The target is uS11, a bacterial protein of the small ribosomal subunit, and the binder is a nanobody (VHH).

Target sequence: MARPQRTRRDRRTARKEKKNVPTGQVHIHASFNNTIVTITDLQGNTLCWASSGSAGFKGSRKSTPFAGQLAAQSAAQTARADFNMREVDVFVKGPGPGRESSVRSVQAAGLIVRSITDITPLPHNGCRPPKKRRV

Starting nanobody: EVQLVESGGGLVQPGGSLRLSCAASGRTSSINSVGWFRQAPGQEREFVALITISDGGTDYSDSAKGRFTISRDNAKNTVYLQMNSLKPEDTGVYFCAAEVFLPRLLNYWGQGTQVTVSS

Modelled complex:
């Protein structure tokens, strides 16, 4: 492990630049190919992100609910560890299979979910055929 | 450590094209995926495109599909974003980002390159 030599010095100088972000946002892009979880502050500045490919999954396995779960878990854990994040507003986009599992994983990783907003664009006239729905 | 340098941004008219480059150096063998994100003034940084290194799989935001193509040249450790049919709403700073997953999730970001689409 490359322990940051800068830890002691960082406590004095670099800590002025390190963000403490107790409330932020989680943006979930859930496509059929991937689940991408991006964590931001309330102004939308990106703090960290993870993809469903980060756990070594390949091909169709990246599009499973489990792969989305791991992406969300990894990003949320990083937000808590590196930015002391406690609460989030969640924004979900896309119909992919990692959609619901990603939202649950954010909560299971210890972030308090204040709200969940679905921002998926609604297609007209068959742009997207119906998929298996979970309600 | 991974370092990323973006290039290829600039001013272009609506309908035009640009190709952005993201050159990676350092411990590039540890990179799991490379993504492009963009940020307009006063807006959140949003996902644009992703390429997964292990299988070459790609993914795009709804606004990028059909117009943008992400690709890579592993011999040069470079990822490209070909942007066609550019619109004023594509204006912003474009960042490439690398995802590394050992021992834990780490993200590395480039400095950003400005893309301006204006008449």
């Amino acid at each position: 492990m490359a322990r940051p030599q800068r830890t002691r010095r960082d406590r004095r100088t670099a800590r002025k630049e390190k963000k403490n972000v107790p409330t932020g946002q989680v943006h979930i892009h859930a496509s059929f190919n991937n689940t991408i979880v991006t964590i931001t502050d309330l102004q939308g500045n990106t703090l960290c992100w993870a993809s469903s490919g980060s756990a070594g999954f390949k091909g169709s396995r990246k599009s499973t609910p489990f792969a989305g779960q791991l992406a969300a878990q990894s990003a949320a854990q990083t937000a808590r560890a590196d930015f002391n994040m406690r609460e989030v507003d969640v924004f979900v986009k896309g119909p992919g299979p990692g959609r619901e599992s990603s939202v649950r994983s954010v909560q299971a990783a210890g972030l308090i979910v204040r709200s969940i907003t679905d921002i998926t664009p609604l297609p007209h006239n068959g742009c997207r055929p119906p998929k298996k729905r979970r309600v | 450590e991974v370092q990323l340098v973006e290039s290829g941004g600039g001013l272009v008219q609506p309908g035009g094209s640009l190709r952005l480059s993201c050159a990676a150096s350092g411990r590039t063998s540890s990179i799991n995926s490379v993504g492009w994100f963009r940020q307009a003034p006063g807006q959140e940084r949003e996902f644009v495109a992703l390429i997964t290194i292990s299988d070459g799989g790609t993914d795009y935001s709804d606004s990028a599909k059909g117009r943008f193509t992400i690709s890579r040249d592993n011999a040069k450790n470079t990822v490209y974003l070909q942007m066609n049919s550019l619109k004023p709403e594509d204006t912003g700073v474009y960042f490439c980002a690398a995802e590394v997953f050992l021992p834990r999730l780490l993200n590395y970001w480039g400095q950003g390159t400005q893309v301006t689409v204006s008449s």

Residues are numbered sequentially along each chain, without an antibody numbering scheme. Every structure and every verdict on binding here comes from a computed prediction of the interface, and none from measurement.

The site spans target strands bearing His29, Ile36 and Trp49 to Ser51, a loop containing Gly53 and Ser54, and helices presenting Lys62, Ser74 and Asp82. The nanobody meets it with its framework and all three complementarity-determining regions (CDRs). Each mutant is made from, and compared with, the best design so far, called the parent sequence.

## Mutant 1: p.Asp59Lys

In CDR2, Asp59 hydrogen-bonds to target His29 and Ser31 and rests against Asn34. Replacing it with lysine is predicted to weaken binding, so the parent sequence stands. Lys59 lies against target His29 and Ile36 but makes neither hydrogen bond. Elsewhere, binder Asp55 loses its salt bridge to target Lys62, while the backbone of binder Leu105 gains a hydrogen bond to target Thr78. A short carboxylate probably suits the polar patch at target His29 better than a long, positive side chain.

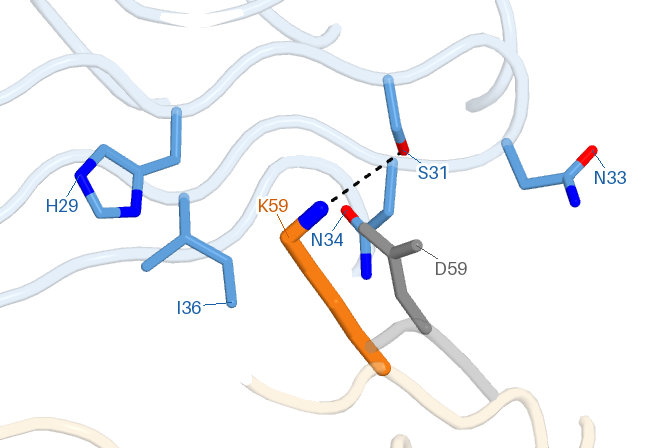
The p.Asp59Lys substitution near target His29, Ser31 and Ile36, with the old side chain gray, the new one orange and target residues blue. In every panel, a dashed line is a polar contact in that particular model; the text counts only contacts that most of the models share.

## Mutant 2: p.Leu50Tyr and p.Arg104Ile

Leu50 of CDR2 sits against target Ile36 and Trp49, and Arg104 of CDR3 forms a salt bridge with target Asp82. With tyrosine and isoleucine in their places, the mutant ranks far lower and is discarded. No reliable binding arrangement emerges. Crowding by the aromatic ring and loss of the charge pair are both plausible causes.

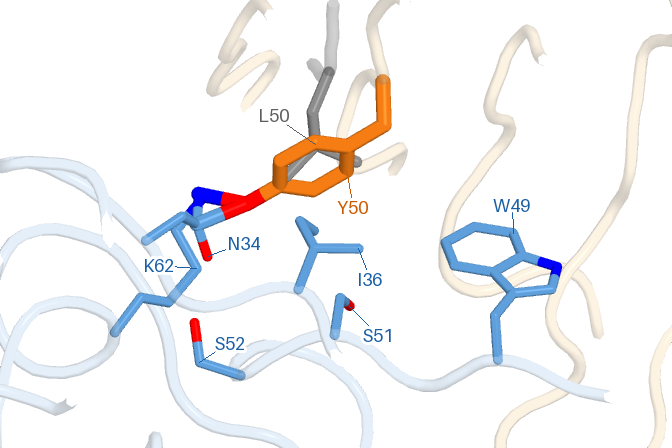
The p.Leu50Tyr substitution beside target Ile36, Trp49 and Ser51.

## Mutant 3: p.Asn32Asp and p.Phe101Asn

Asn32 of CDR1 hydrogen-bonds to the backbone of target Gly53 and touches Ser54, while Phe101 of CDR3 leans on target Ser54 and Ser74. When they become aspartate and asparagine, the modelled interface improves, and both substitutions enter the parent sequence. Asp32 keeps only the contact with target Ser54, which Asn101 merely grazes. These reduced contacts do not explain the gain, although smaller or more polar groups than phenylalanine may suit the target serines.

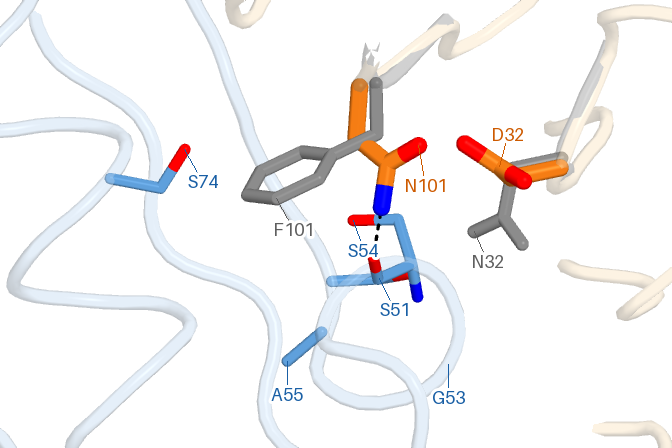
The p.Phe101Asn and p.Asn32Asp substitutions with target Gly53, Ser54 and Ser74.

## Mutant 4: p.Gly57Tyr and p.Ala97Arg

Two small residues are enlarged: Gly57 of CDR2, which just reaches target Lys62, and Ala97 of CDR3, which abuts target Trp49. The mutant is predicted to bind far more weakly and is not retained. Its placement on the target is uncertain. Arginine may not fit beside the tryptophan, or CDR2 may need the backbone freedom of glycine.

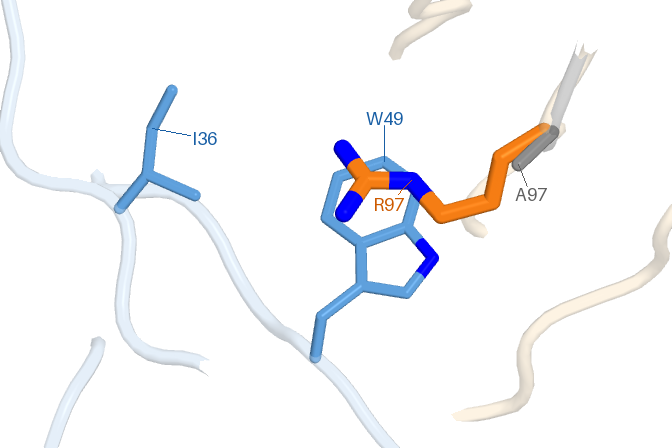
The p.Ala97Arg substitution, superimposed on the earlier design's pose, near target Ile36 and Trp49.

## Mutant 5: p.Asn101Lys

Asn101, in marginal contact with target Ser54, is changed to lysine. This substitution is predicted to strengthen binding and is carried forward. Lys101 rests on target Ser54 and hydrogen-bonds to the backbone of target Ser51. Binder Asp62 also gains a salt bridge to target Lys93, although binder Asp59 and Glu99 lose contact with target Asn33 and Ser54, respectively. The longer side chain probably helps by bringing a hydrogen-bond donor within reach of the strand's carbonyl oxygen.

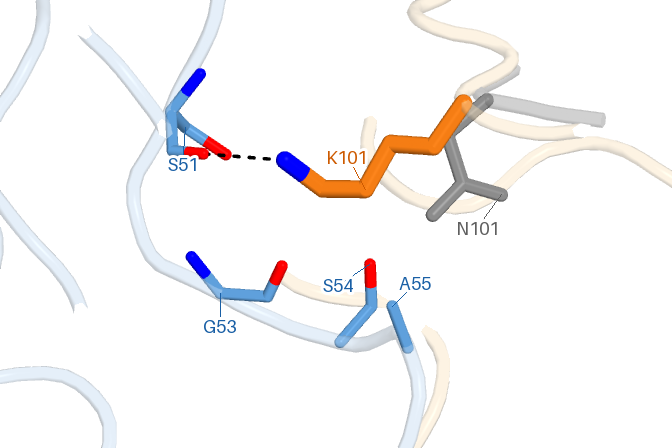
The p.Asn101Lys substitution next to target Ser51 and Ser54.

## Mutant 6: p.Ser54Asp and p.Arg104Asn

The binder's own Ser54, in CDR2, has no persistent target contact, whereas Arg104 pairs with target Asp82. On changing them to aspartate and asparagine, the modelled interface deteriorates sharply, and neither change is kept. Asp54 only brushes target Lys58, and Asn104 finds no stable partner. Binder Lys101 also loses its hydrogen bond, and binder Asp62 its salt bridge. Removing the charge opposite target Asp82 is a likely contributor, though its effect is not isolated.

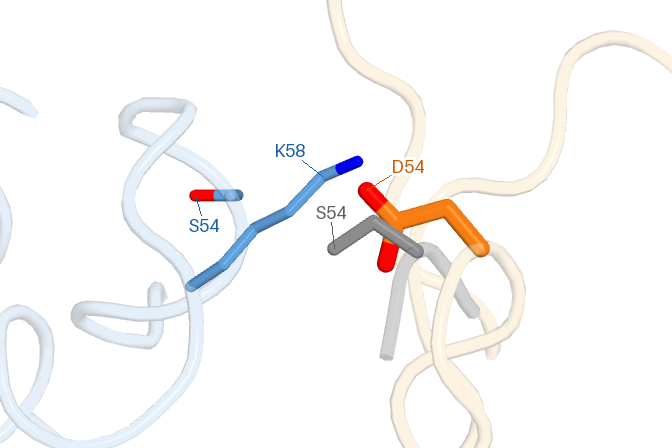
The binder's p.Ser54Asp substitution with target Ser54 and Lys58.

## Mutant 7: p.Ser54Tyr and p.Leu105Thr

Here the unengaged binder Ser54 becomes tyrosine, and Leu105 of CDR3, which nestles against target Ala50 and Ser74, becomes threonine. The pair ranks far lower, leaving the parent sequence in place. Tyr54 reaches target Gly56. Thr105 still touches target Ala50 and hydrogen-bonds through its backbone to target Thr78, but no longer meets target Ser74. The salt bridge from binder Asp62 also disappears. Threonine may fill the space between strand and helix less well than leucine.

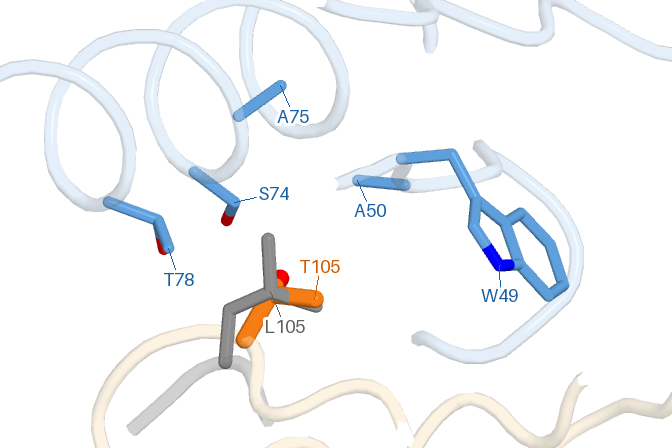
The p.Leu105Thr substitution among target Ala50, Ser74 and Thr78.

## Mutant 8: p.Leu50Gly

This single substitution removes the side chain with which Leu50 contacts target Ile36 and Trp49. It is predicted to weaken binding greatly and is rejected. Gly50 makes no lasting contact, and other interactions go with it: binder Glu44 with target Gly44, binder Asp55 with target Lys62, and the hydrogen bond from binder Asp59 to target His29. Hydrophobic packing at position 50 thus appears to steady the polar contacts around it.

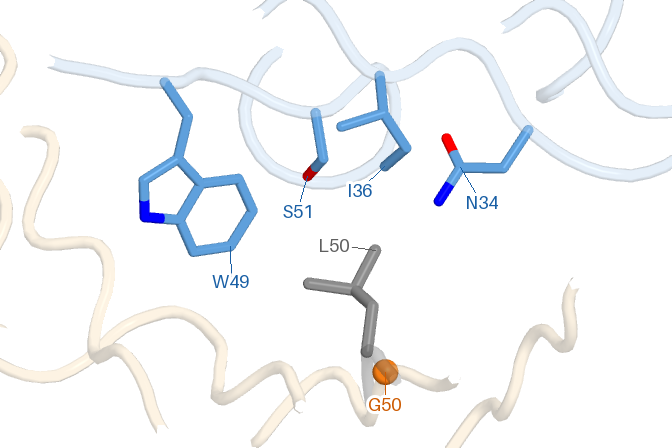
The p.Leu50Gly substitution facing target Ile36 and Trp49.

## Mutant 9: p.Asp32Thr and p.Leu50Met

Threonine replaces Asp32, which touches target Ser54, and methionine replaces Leu50 against target Ile36 and Trp49. The result is predicted to bind much more weakly and is set aside. Thr32 preserves its contact, but Met50 meets target Ile36 and Ser51, leaving Trp49. Hydrogen bonds from binder Asp59 to target His29 and from binder Lys101 to target Ser51 are lost. Position 50 may need a branched shape as well as hydrophobicity, though the threonine could also contribute.

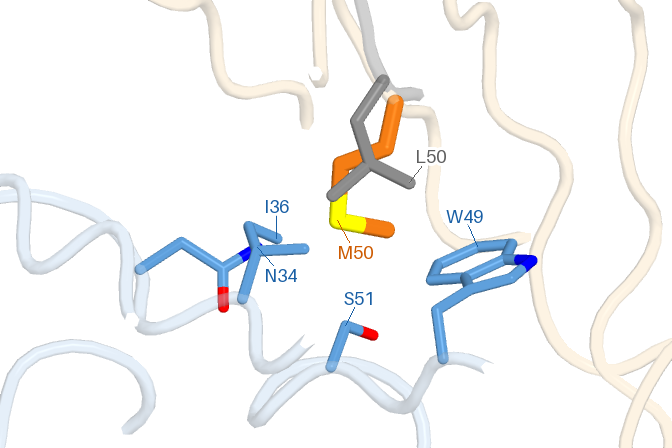
The p.Leu50Met substitution with target Ile36, Trp49 and Ser51.

## Mutant 10: p.Ala97Gly and p.Leu105Lys

Within CDR3, Ala97 loses the methyl group facing target Trp49, and lysine replaces Leu105 beside target Ala50 and Ser74. The modelled interface deteriorates markedly, so the parent sequence is unchanged. Gly97 scarcely reaches the tryptophan, and Lys105 retains only target Ala50. New contacts from binder Arg45 and Asp62 to target Thr46 and Pro121 accompany loss of the Lys101 hydrogen bond and of binder Thr52's contact with target Gly53. Poorer nonpolar packing at either substituted position could be responsible.

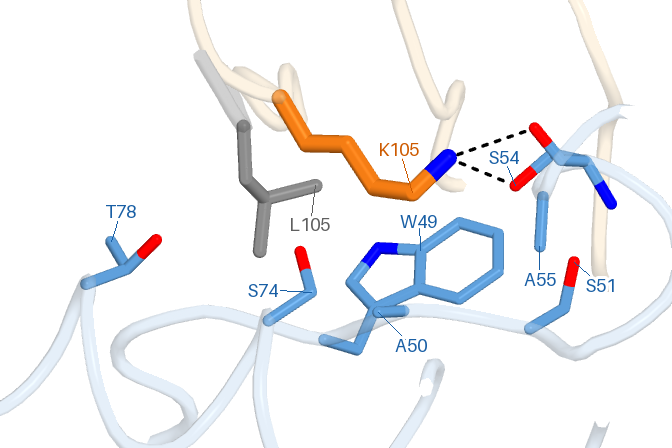
The p.Leu105Lys substitution near target Ala50, Ser74 and Thr78.

## Mutant 11: p.Gly35Ala and p.Leu50Ile

Gly35 of CDR1, which only skims target Trp49, gains a methyl group, while Leu50, against target Ile36 and Trp49, becomes its isomer isoleucine. This mutant ranks higher and becomes the parent sequence. Ala35 now presses on the tryptophan, Ile50 keeps both of leucine's partners, and binder Asp59 regains contact with target Asn33. A snugger enclosure of the indole ring is the likely reason, but neither substitution can be credited alone.

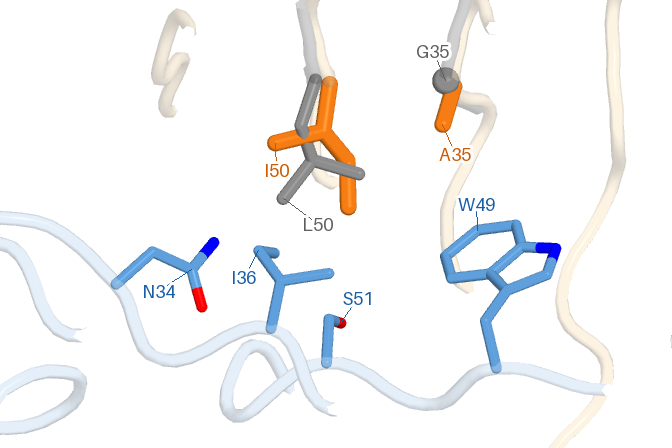
The p.Leu50Ile and p.Gly35Ala substitutions around target Ile36 and Trp49.

## Mutant 12: p.Glu99Leu and p.Lys101Asn

Glu99 of CDR3 lies along target Trp49 to Ser51, hydrogen-bonding to both the side chain and backbone of Ser51. Binder Lys101 bonds to that same backbone and touches target Ser54. Substituting leucine and asparagine is predicted to weaken binding substantially, and both are dropped. Leu99 contacts target Trp49, Ala50 and Ser54, and Asn101 hydrogen-bonds to the backbone of target Ser54. Neither bonds to target Ser51, which suggests that nonpolar contact cannot replace this polar network.

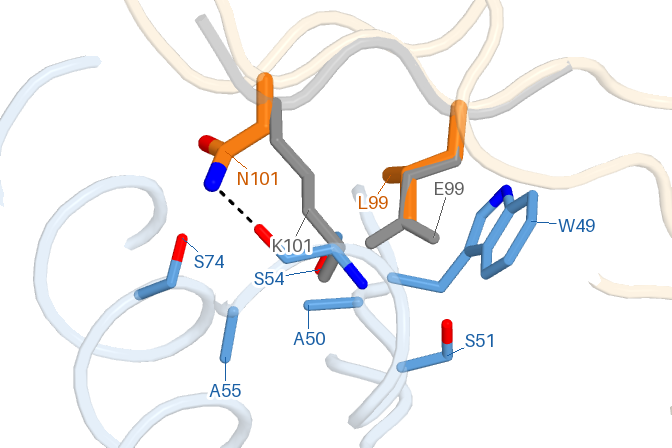
The p.Glu99Leu and p.Lys101Asn substitutions, with the old binder superimposed on the new pose, near target Trp49, Ser51 and Ser54.

## Mutant 13: p.Ala35Ser and p.Asn107Thr

Ala35 touches target Trp49, while Asn107 of CDR3 lies against target Cys48 and Trp49 and hydrogen-bonds to the latter's backbone. The mutant carrying serine and threonine at these positions ranks far below the parent sequence, which is retained. Its contacts cannot be assigned with confidence. A hydroxyl may be unwelcome beside the indole, or threonine may fail to reproduce the amide's hydrogen bond.

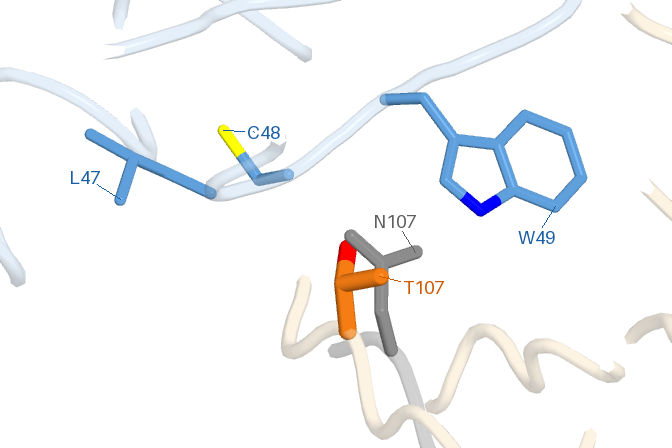
The p.Asn107Thr substitution alongside target Leu47, Cys48 and Trp49.

## Mutant 14: p.Ser33Tyr and p.Leu105Met

Ser33 of CDR1, in faint contact with target Trp49 and Ser51, becomes tyrosine, and Leu105, against target Ala50 and Ser74, becomes methionine. The modelled interface deteriorates severely, and the mutant is not carried forward. Without a dependable structure of the complex, the cause remains open. Tyrosine might crowd the centre of the site, and methionine might fit less closely than leucine.

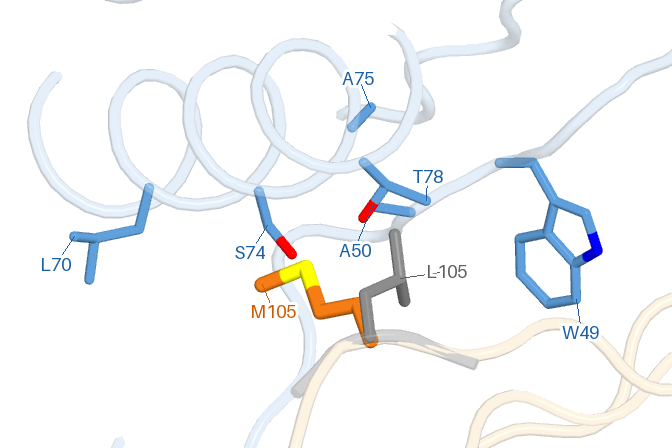
The p.Leu105Met substitution, overlaid on the earlier design's pose, with target Ala50, Ser74 and Thr78.

## Mutant 15: p.Ala97Leu and p.Glu99Arg

Leucine replaces Ala97 beside target Trp49, and arginine replaces Glu99, the hydrogen-bonding partner of target Ser51. This combination is predicted to bind far more weakly and is discarded. It settles into no convincing orientation on the target. Both side chains grow in a closely packed region, and arginine cannot accept hydrogen bonds as a carboxylate does, so either size or chemistry may be the cause.

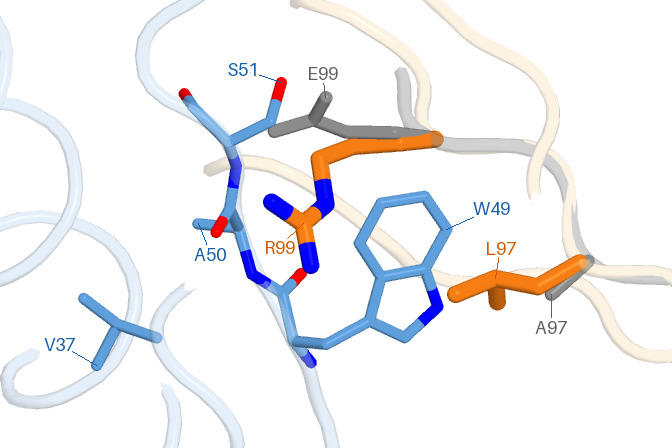
The p.Glu99Arg and p.Ala97Leu substitutions, placed on the earlier design's pose, beside target Trp49, Ala50 and Ser51.

## Mutant 16: p.Asn107Tyr

Asn107, which contacts target Cys48 and bonds to the backbone of target Trp49, is changed to tyrosine. The mutant ranks much lower, and asparagine stays. No trustworthy complex is obtained, but this lone substitution shows that the position is sensitive. As with threonine, the side chain probably lacks the geometry that lets a compact amide engage the strand backbone.

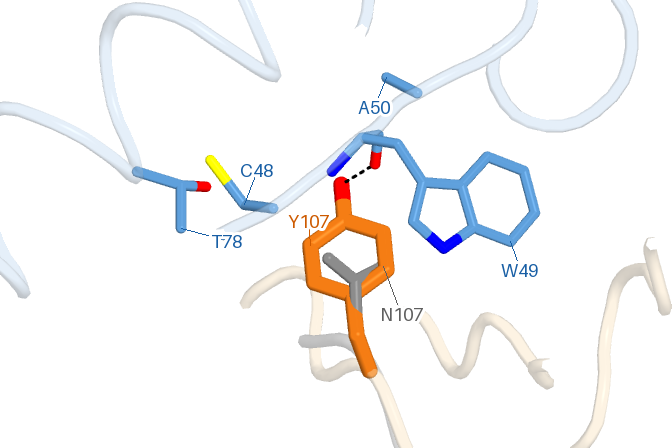
The p.Asn107Tyr substitution near target Cys48, Trp49 and Thr78.

## The resulting design and the target's preferences

The best design is mutant 11: EVQLVESGGGLVQPGGSLRLSCAASGRTSSIDSVAWFRQAPGQEREFVAIITISDGGTDYSDSAKGRFTISRDNAKNTVYLQMNSLKPEDTGVYFCAAEVKLPRLLNYWGQGTQVTVSS

It carries p.Asn32Asp, p.Gly35Ala, p.Leu50Ile and p.Phe101Lys relative to the starting nanobody, and is predicted to bind far more tightly, with a confidently modelled interface.

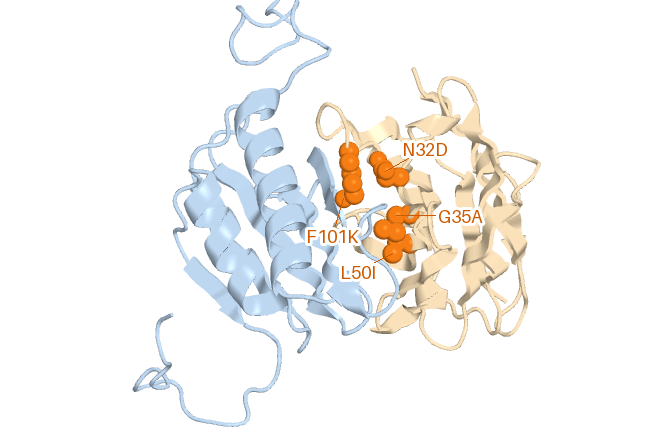
The whole final complex, with the target pale blue, the binder pale orange and side chains that differ from the start as orange spheres.

The predictions favor a close nonpolar enclosure of target Trp49 and Ile36. On the binder, this means alanine at 35 and 97 and a branched aliphatic residue at 50, supported by framework Phe37, Phe47 and Trp109, which remain unvaried. Binder Leu105 extends the packing to target Ala50 and Ser74.

Around this core, they favor well-placed polar groups: Asp59 for target His29 and Ser31, Glu99 and Lys101 for target Ser51, and Asn107 for the backbone of target Trp49. Binder Asp55 and Arg104 add salt bridges to target Lys62 and Asp82, respectively.

Single substitutions argue most directly against lysine at binder position 59, glycine at 50 and tyrosine at 107. Paired substitutions suggest, less certainly, avoiding bulky additions around the target tryptophan, replacement of Leu105, and loss of the charges on Glu99 and Arg104.